A leucine at the very end of the target chain lies against two framework tryptophans of a 123-residue nanobody, the binder. The target is an archaeal ArnR1-like winged helix-turn-helix domain-containing protein, and the site spans several helices and loops as well as that tail.

The target sequence, possibly one domain of the protein: MNNRRTQYEIYWEILTYCNTPRSITQIIQRCNLNSKIGQEHVDFLVLKGYLEKTLEKERFLFTTTSAAKGYVEIFMKLYLELFQNSPEFKL

The starting binder: EVQLVESGGGLVQPGGSLRLSCAASGFILEFTLMSWVRQAPGKGLEWIGRIFTPELIGYNPSLKSLVTISRDNSKNTLYLQMNSLRAEDTATYYCARLLFFGLGGGDIGADYWGQGTTVTVSS

Modelled complex:
Amino acid sequence: MNNRRTQYEIYWEILTYCNTPRSITQIIQRCNLNSKIGQEHVDFLVLKGYLEKTLEKERFLFTTTSAAKGYVEIFMKLYLELFQNSPEFKL
Amino acid sequence: EVQLVESGGGLVQPGGSLRLSCAASGFILEFTLMSWVRQAPGKGLEWIGRIFTPELIGYNPSLKSLVTISRDNSKNTLYLQMNSLRAEDTATYYCARLLFFGLGGGDIGADYWGQGTTVTVSS
Repeated sequence: MNNRRTQYEIYWEILTYCNTPRSITQIIQRCNLNSKIGQEHVDFLVLKGYLEKTLEKERFLFTTTSAAKGYVEIFMKLYLELFQNSPEFKL
Repeated sequence: EVQLVESGGGLVQPGGSLRLSCAASGFILEFTLMSWVRQAPGKGLEWIGRIFTPELIGYNPSLKSLVTISRDNSKNTLYLQMNSLRAEDTATYYCARLLFFGLGGGDIGADYWGQGTTVTVSS
């Protein structure tokens, strides 16, 4: 279970995953979220302007916007600072 | 559909330079952690470097003096500049898209690879 993540880490996961348009089902499955929690996070990120909601082939897709750039960069910098020299980090 | 297409490889003399390109489609390169990796004939994969922004680039220390990674967001294209090439730099060069599989150390992996471009350094 992923309950050790803060909601801010979950936002980061969603925003990096949505660098490709994704459905709510894909987001929930990829980020290991309860569907209610996942929808609430996605709705918040859309309201914030960090995700763009579009309709394609009768379903909604979500794509990360340039407004999220600062948020994603801050977390990526922190993550890389901690883990880029780890022996487990092979790429 | 996600695609990565490397180009710019070829035959070069020792001491020469090449710039490799990785054209990305189906995703926004600007929000993606990308990696350059090479594989010499009969050898395993060797990490070259990774980029998220021009300010967040990490290099393999053994190659840092020889390579520079950059990108052009308007063309959704990643570049690898290689200088002072040696015979040992003969390899197939790949770009890869990295995704997180979860939070924590070592939870990054490549979910898509390009087909590669071959660099041959020979007299």

All structures and outcomes here are computer predictions, not measurements. Numbering runs sequentially along each chain rather than by an antibody scheme. Each trial mutates the working design, meaning the best so far.

## Trial 1: Positions 33 and 106

Does the L33K, G106Y variant at least match the working design? No, its predicted binding falls short. Beforehand, CDR1 Leu33 rests on target Met76 and Leu80, while CDR3 Gly106 grazes target Tyr79 and Glu88. The variant cannot be placed reliably. Charge on a greasy patch or added bulk could be responsible.

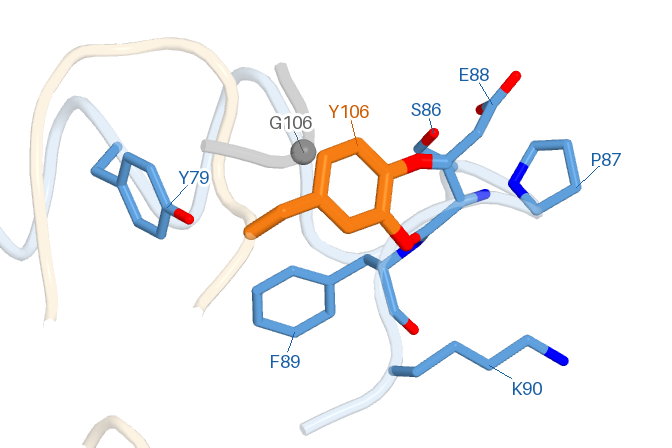
G106Y near target Tyr79 and Glu88, with the old residue gray, the new one orange and the target blue. In every panel, a dashed line is a polar contact in that particular model; the text follows the consensus of the predictions, so the two can differ.

## Trial 2: Positions 50 and 98

What should R50N with L98N do to binding? They are predicted to weaken it. CDR2 Arg50 lies against target Phe89 and hydrogen-bonds to the backbone of target Leu91, a residue CDR3 Leu98 also contacts. No dependable pose emerges, but two short, polar asparagines probably suit this hydrophobic tail poorly.

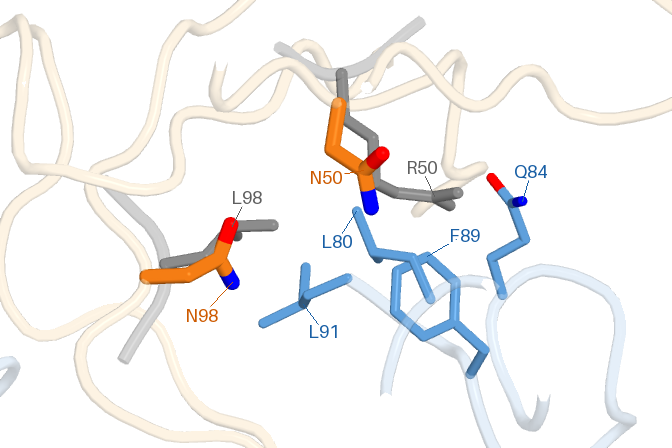
R50N and L98N beside target Phe89 and Leu91.

## Trial 3: Positions 101 and 109

Do F101E and G109A enhance binding? No, modelled binding is essentially unaltered. In CDR3, Phe101 leans on target Arg30, which glutamate only brushes despite its opposite charge. Ala109 loses glycine's faint contact with target Leu91, and binder Leu33 leaves target Met76. These losses have no evident net cost, and neither mutation is kept.

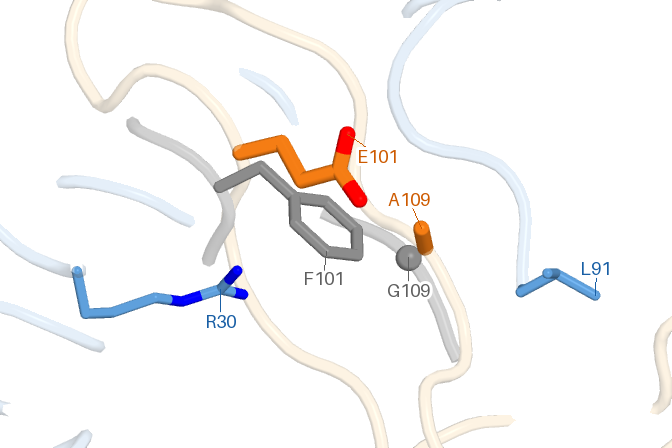
F101E and G109A with target Arg30 and Leu91.

## Trial 4: Position 28

Does the nanobody bind better with I28L? No, the prediction is about the same, so Ile28 stays. This CDR1 position loses its backbone hydrogen bond with target Asn19, and binder Phe31 slips off target Thr64. Neither contact seems decisive here.

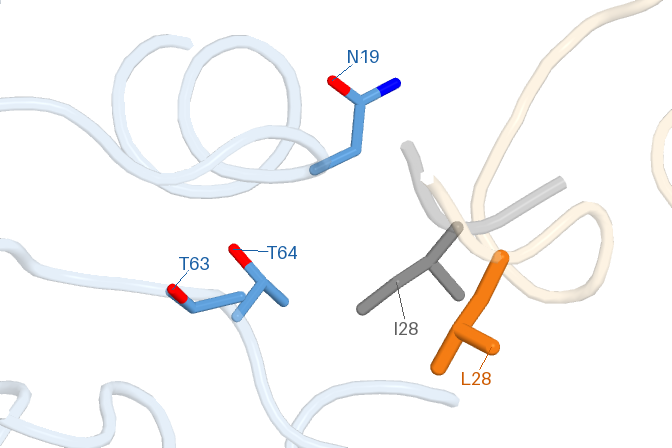
I28L near target Asn19 and Thr64.

## Trial 5: Position 31

Does F31L hurt or help? It helps predicted binding and joins the working design. CDR1 Phe31 spreads over target Thr64, Thr65, Ser66 and Lys69, whereas leucine keeps only Lys69. Binder Phe27 gains contact with target Asn19, and binder Ile28 changes how it hydrogen-bonds to that residue. The smaller side chain may let the loop settle better.

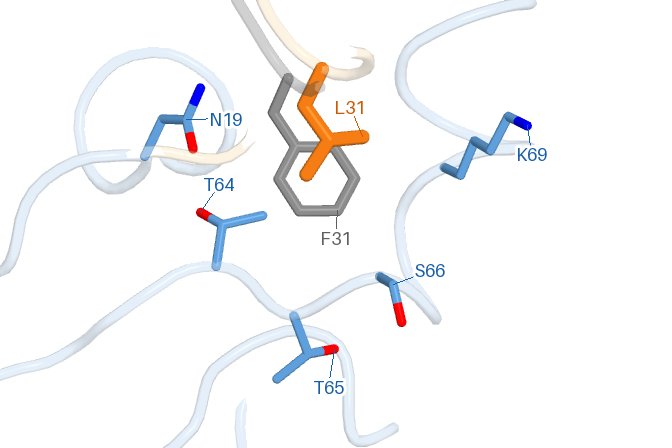
F31L among target Asn19, Thr64, Ser66 and Lys69.

## Trial 6: Positions 32 and 100

Which binds more strongly, the T32A, F100Q variant or the working design? The variant is predicted to, and both mutations carry forward. CDR1 Ala32 gives up threonine's hydrogen bond to target Asn19, which binder Leu31 now touches. In CDR3, Phe100 contacts target Trp12 and Met76, while glutamine retains only Trp12. These changes do not readily explain the gain.

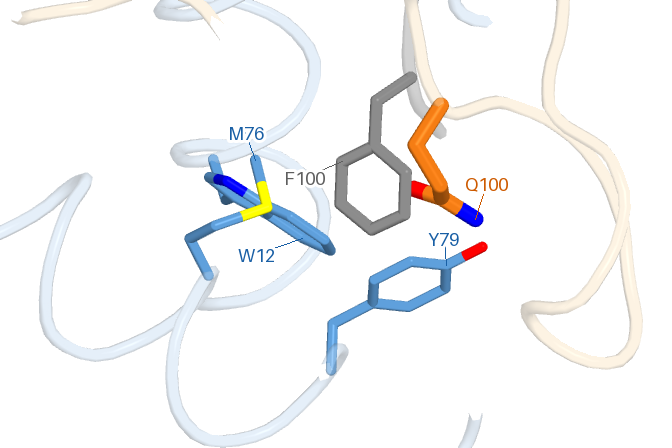
F100Q beside target Trp12, Met76 and Tyr79.

## Trial 7: Positions 99 and 100

Is the L99D, Q100L variant at least as good as the working design? Yes, it surpasses it in predicted binding and replaces it. In CDR3, Asp99 trades leucine's packing against target Thr16 and Tyr17 for a salt bridge with target Arg30. Leu100 reaches beyond target Trp12 to Met76, Tyr79 and Phe89, and binder Phe101 gains target Thr16. Charge pairing, better hydrophobic filling or both may account for this.

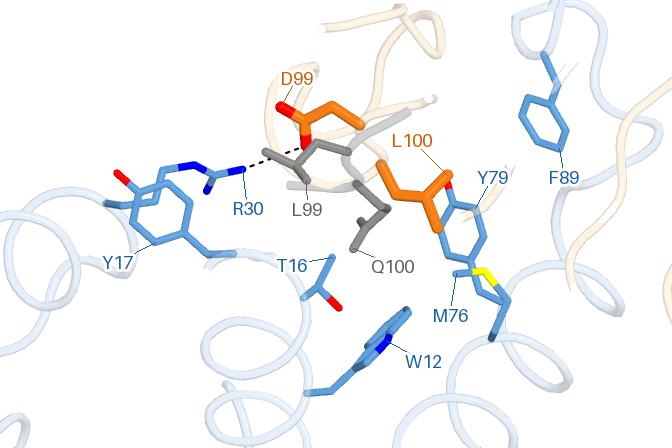
L99D and Q100L with target Trp12, Arg30, Met76 and Tyr79.

## Trial 8: Positions 53 and 58

What would T53S with G58K do to binding, if anything? They are expected to strengthen it, and both CDR2 mutations are kept. Ser53 hydrogen-bonds to target Glu73, where threonine simply rested. Gly58 has no steady partner, but lysine reaches target Gln84 and hydrogen-bonds to Asn85. Together these polar contacts apparently outweigh a lost hydrogen bond between binder Arg97 and target Thr20.

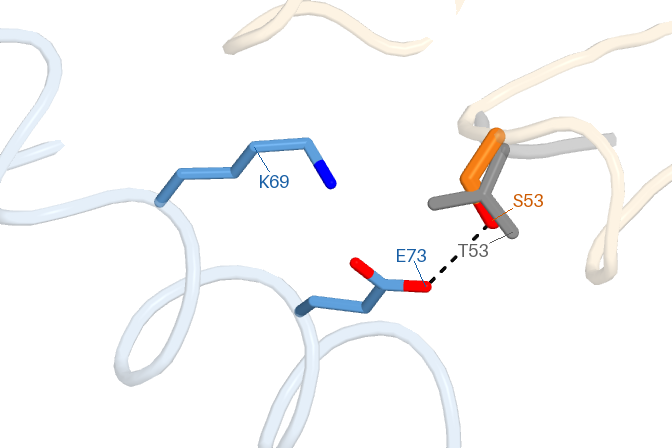
T53S near target Lys69 and Glu73.

## Trial 9: Position 52

Does F52W enhance binding? No, computed binding hardly changes, and Phe52 stays. Either ring at this CDR2 position covers target Val72, Glu73 and Met76. Tryptophan gains a hydrogen bond to Glu73 as binder Ser53 loses its own, perhaps an even trade. A new bond from binder Arg50 to the backbone of target Gln84 brings no evident advantage.

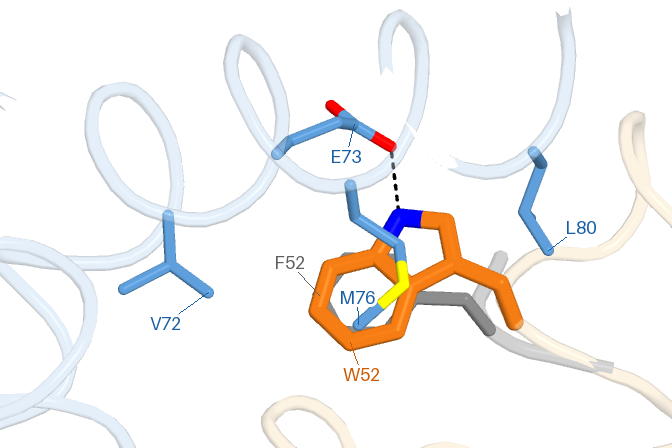
F52W against target Val72, Glu73 and Met76.

## Trial 10: Positions 35 and 101

Is binding better with S35I and F101N? No, it is predicted to be worse. CDR1 Ile35 meets target Leu91 more fully than serine does, but CDR3 Asn101 leaves the ring's place on target Trp12, Glu13 and Thr16 for Arg30. Binder Arg50 and Lys58 also lose their hydrogen bonds to the tail. Either mutation could be responsible.

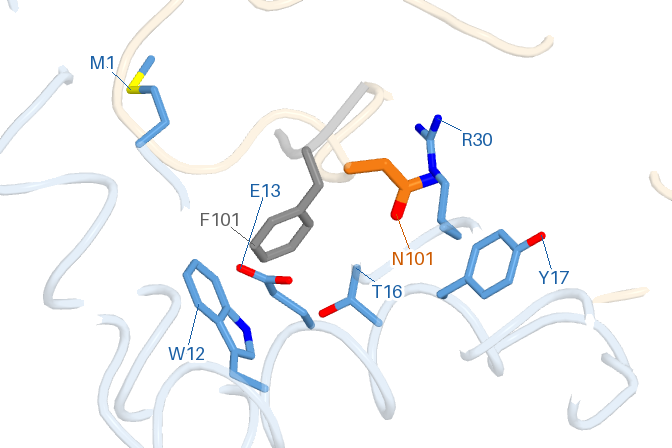
F101N near target Trp12, Glu13, Thr16 and Arg30.

## Trial 11: Positions 99 and 100

Do D99W and L100M hurt or help? Neither, by prediction, so the working design stands. In CDR3, Trp99 replaces the salt bridge to target Arg30 with packing on Thr16, Tyr17 and Arg30, which may compensate. Met100, hydrophobic like leucine, keeps target Trp12, Met76 and Tyr79.

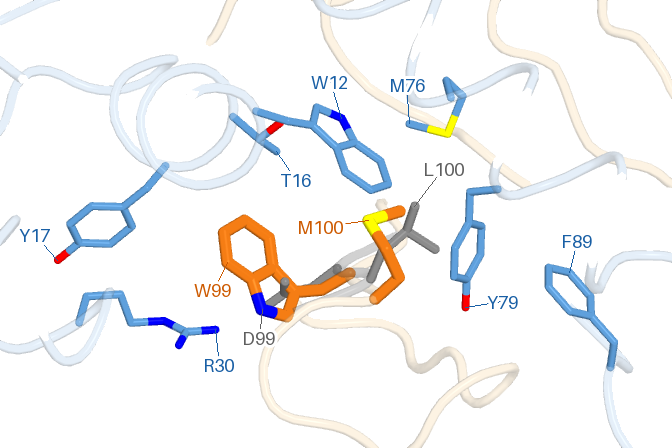
D99W and L100M among target Trp12, Tyr17, Arg30 and Met76.

## Trial 12: Positions 28 and 50

How does I28L with R50Y rank against the working design? The working design has the stronger predicted binding. CDR1 Leu28 preserves the backbone hydrogen bond to target Asn19. CDR2 Tyr50 touches target Leu80 instead of holding Phe89 and Leu91, and binder Lys58 and Leu98 lose their tail contacts. Since I28L alone is neutral in an earlier design, R50Y is the likelier cause.

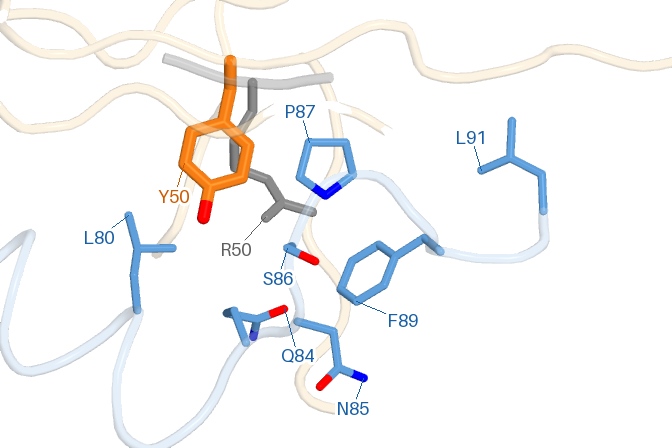
R50Y with target Leu80, Phe89 and Leu91.

## Trial 13: Positions 26 and 101

Does G26E with F101L clear the bar set by the working design? No, modelled binding falls short. CDR1 position 26 only skims the target loop around Asn19 and Thr20, before and after. CDR3 Leu101 keeps target Glu13 but exchanges Trp12 and Thr16 for Tyr17 and Arg30. Lost aromatic packing may matter, though its effect is not isolated.

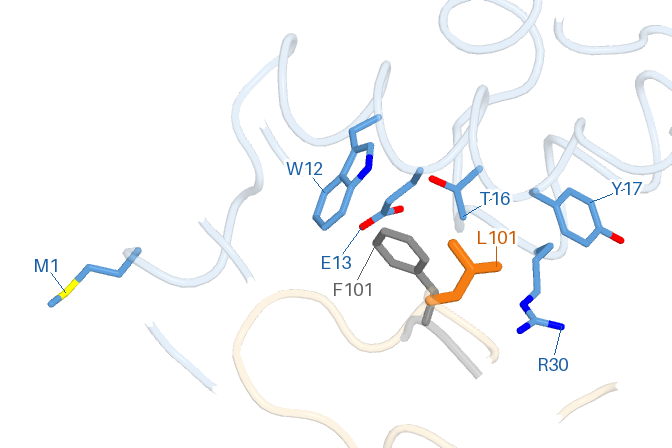
F101L near target Trp12, Glu13, Tyr17 and Arg30.

## Trial 14: Positions 52 and 53

What effect should F52R and S53Y have? They are predicted to weaken binding greatly. In CDR2, Phe52 covers target Val72, Glu73 and Met76, and Ser53 hydrogen-bonds to Glu73. The variant has no trustworthy pose. Plausibly, arginine brings charge onto a partly hydrophobic helix face while tyrosine crowds it.

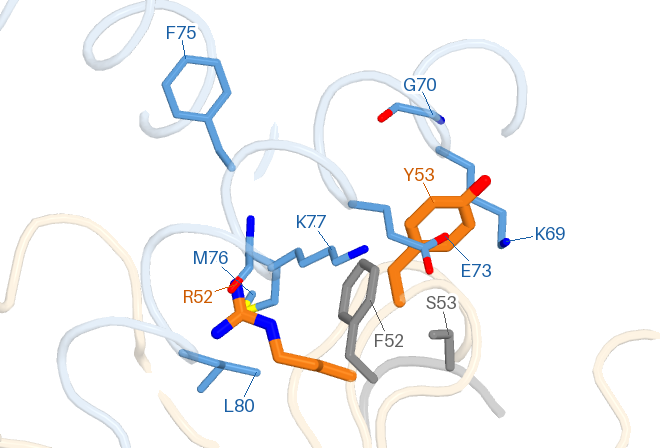
F52R and S53Y, laid onto the earlier design's pose, near target Glu73 and Met76.

## Trial 15: Positions 53 and 98

Do S53N and L98F enhance binding? No, they reduce it in the prediction. CDR2 Asn53 loses serine's hydrogen bond to target Glu73, and CDR3 Phe98 scarcely reaches target Leu91, where leucine sat snugly. Binder Arg50 loses its bond to Leu91, and binder Lys58 and Trp113 lose packing on the tail. Either larger side chain may fit poorly.

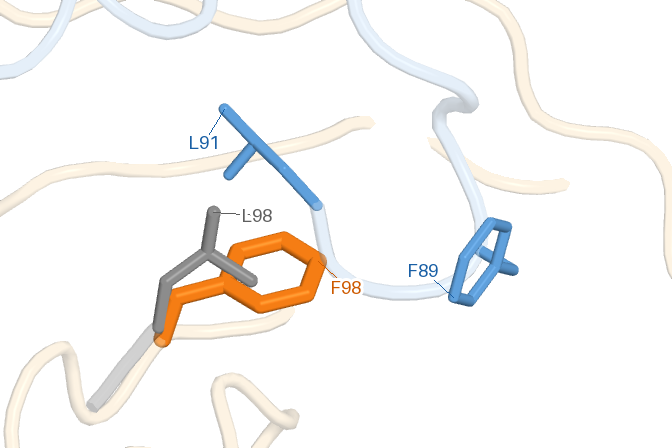
L98F beside target Phe89 and Leu91.

## Trial 16: Positions 50 and 58

Does the nanobody bind better with R50L and K58D? No, predicted binding is far worse. In CDR2, Leu50 touches target Leu80 in place of Phe89 and Leu91, and Asp58 loses target Gln84 and Asn85. The tail appears to shift, with Leu91 leaving binder Trp47 and Leu98 for binder Leu45. Removing two long, positive hydrogen-bond donors probably loosens it.

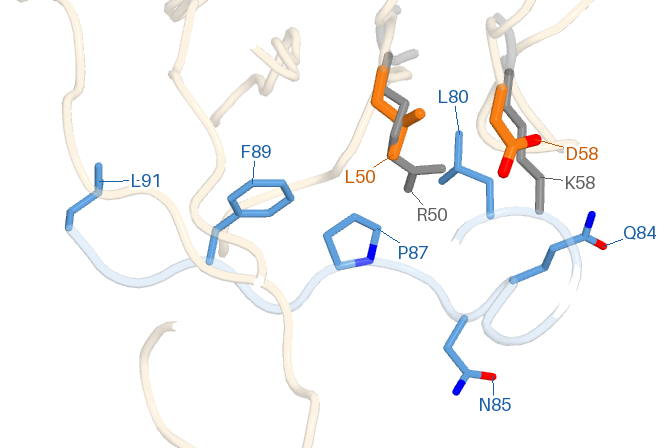
R50L and K58D with target Leu80, Gln84, Asn85 and Leu91.

## Trial 17: Position 98

Does L98V hurt or help? Neither, as computed binding is about the same, and Leu98 stays. The shorter CDR3 valine only grazes target Leu91, suggesting that leucine's closer packing is not essential.

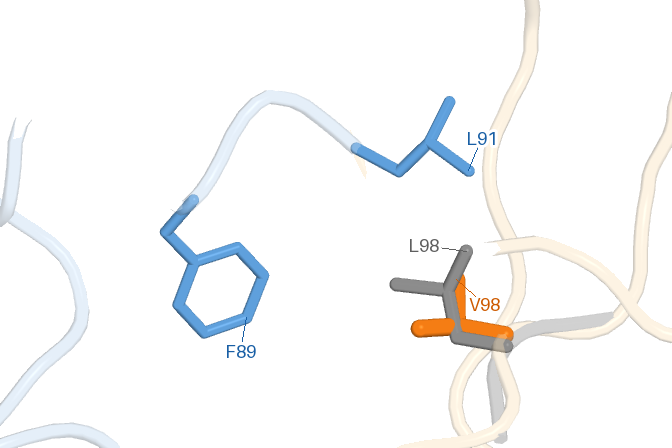
L98V near target Phe89 and Leu91.

## What does this target want from a binder?

The best design comes from trial 8 and carries F31L, T32A, T53S, G58K, L99D and F100L. Its interface is confidently modelled, and its predicted binding is far better than the start's.

Its sequence: EVQLVESGGGLVQPGGSLRLSCAASGFILELALMSWVRQAPGKGLEWIGRIFSPELIKYNPSLKSLVTISRDNSKNTLYLQMNSLRAEDTATYYCARLDLFGLGGGDIGADYWGQGTTVTVSS

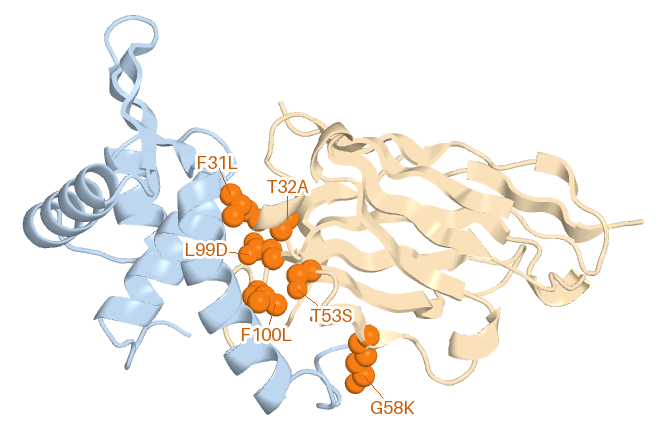
The final complex, with the target pale blue, the binder pale orange and side chains that differ from the start as orange spheres.

The predictions favor a firm hold on the target's tail. Binder Arg50 and Lys58 supply long, positive hydrogen-bond donors, while binder Trp47, Trp113 and an aliphatic residue at 98 surround target Leu91.

Along the target helix bearing Glu73 and Met76, they favor binder Leu33, an aromatic ring at 52 and a small hydrogen-bonding residue at 53. Leucine is preferred to phenylalanine at binder position 31, the only gain traced to a single mutation.

In CDR3, they favor leucine or methionine at 100, against target Trp12, Met76 and Tyr79, with a salt bridge or broad packing from 99 to target Arg30. Binder Phe101 looks worth keeping once it lies on Trp12, although an earlier design tolerates glutamate there.

The predictions argue against replacing binder Arg50, placing positive charge at 33 or 52, reversing the charge at 58, or adding bulk at 53 or 98. Each of these cautions is inferred from paired mutations.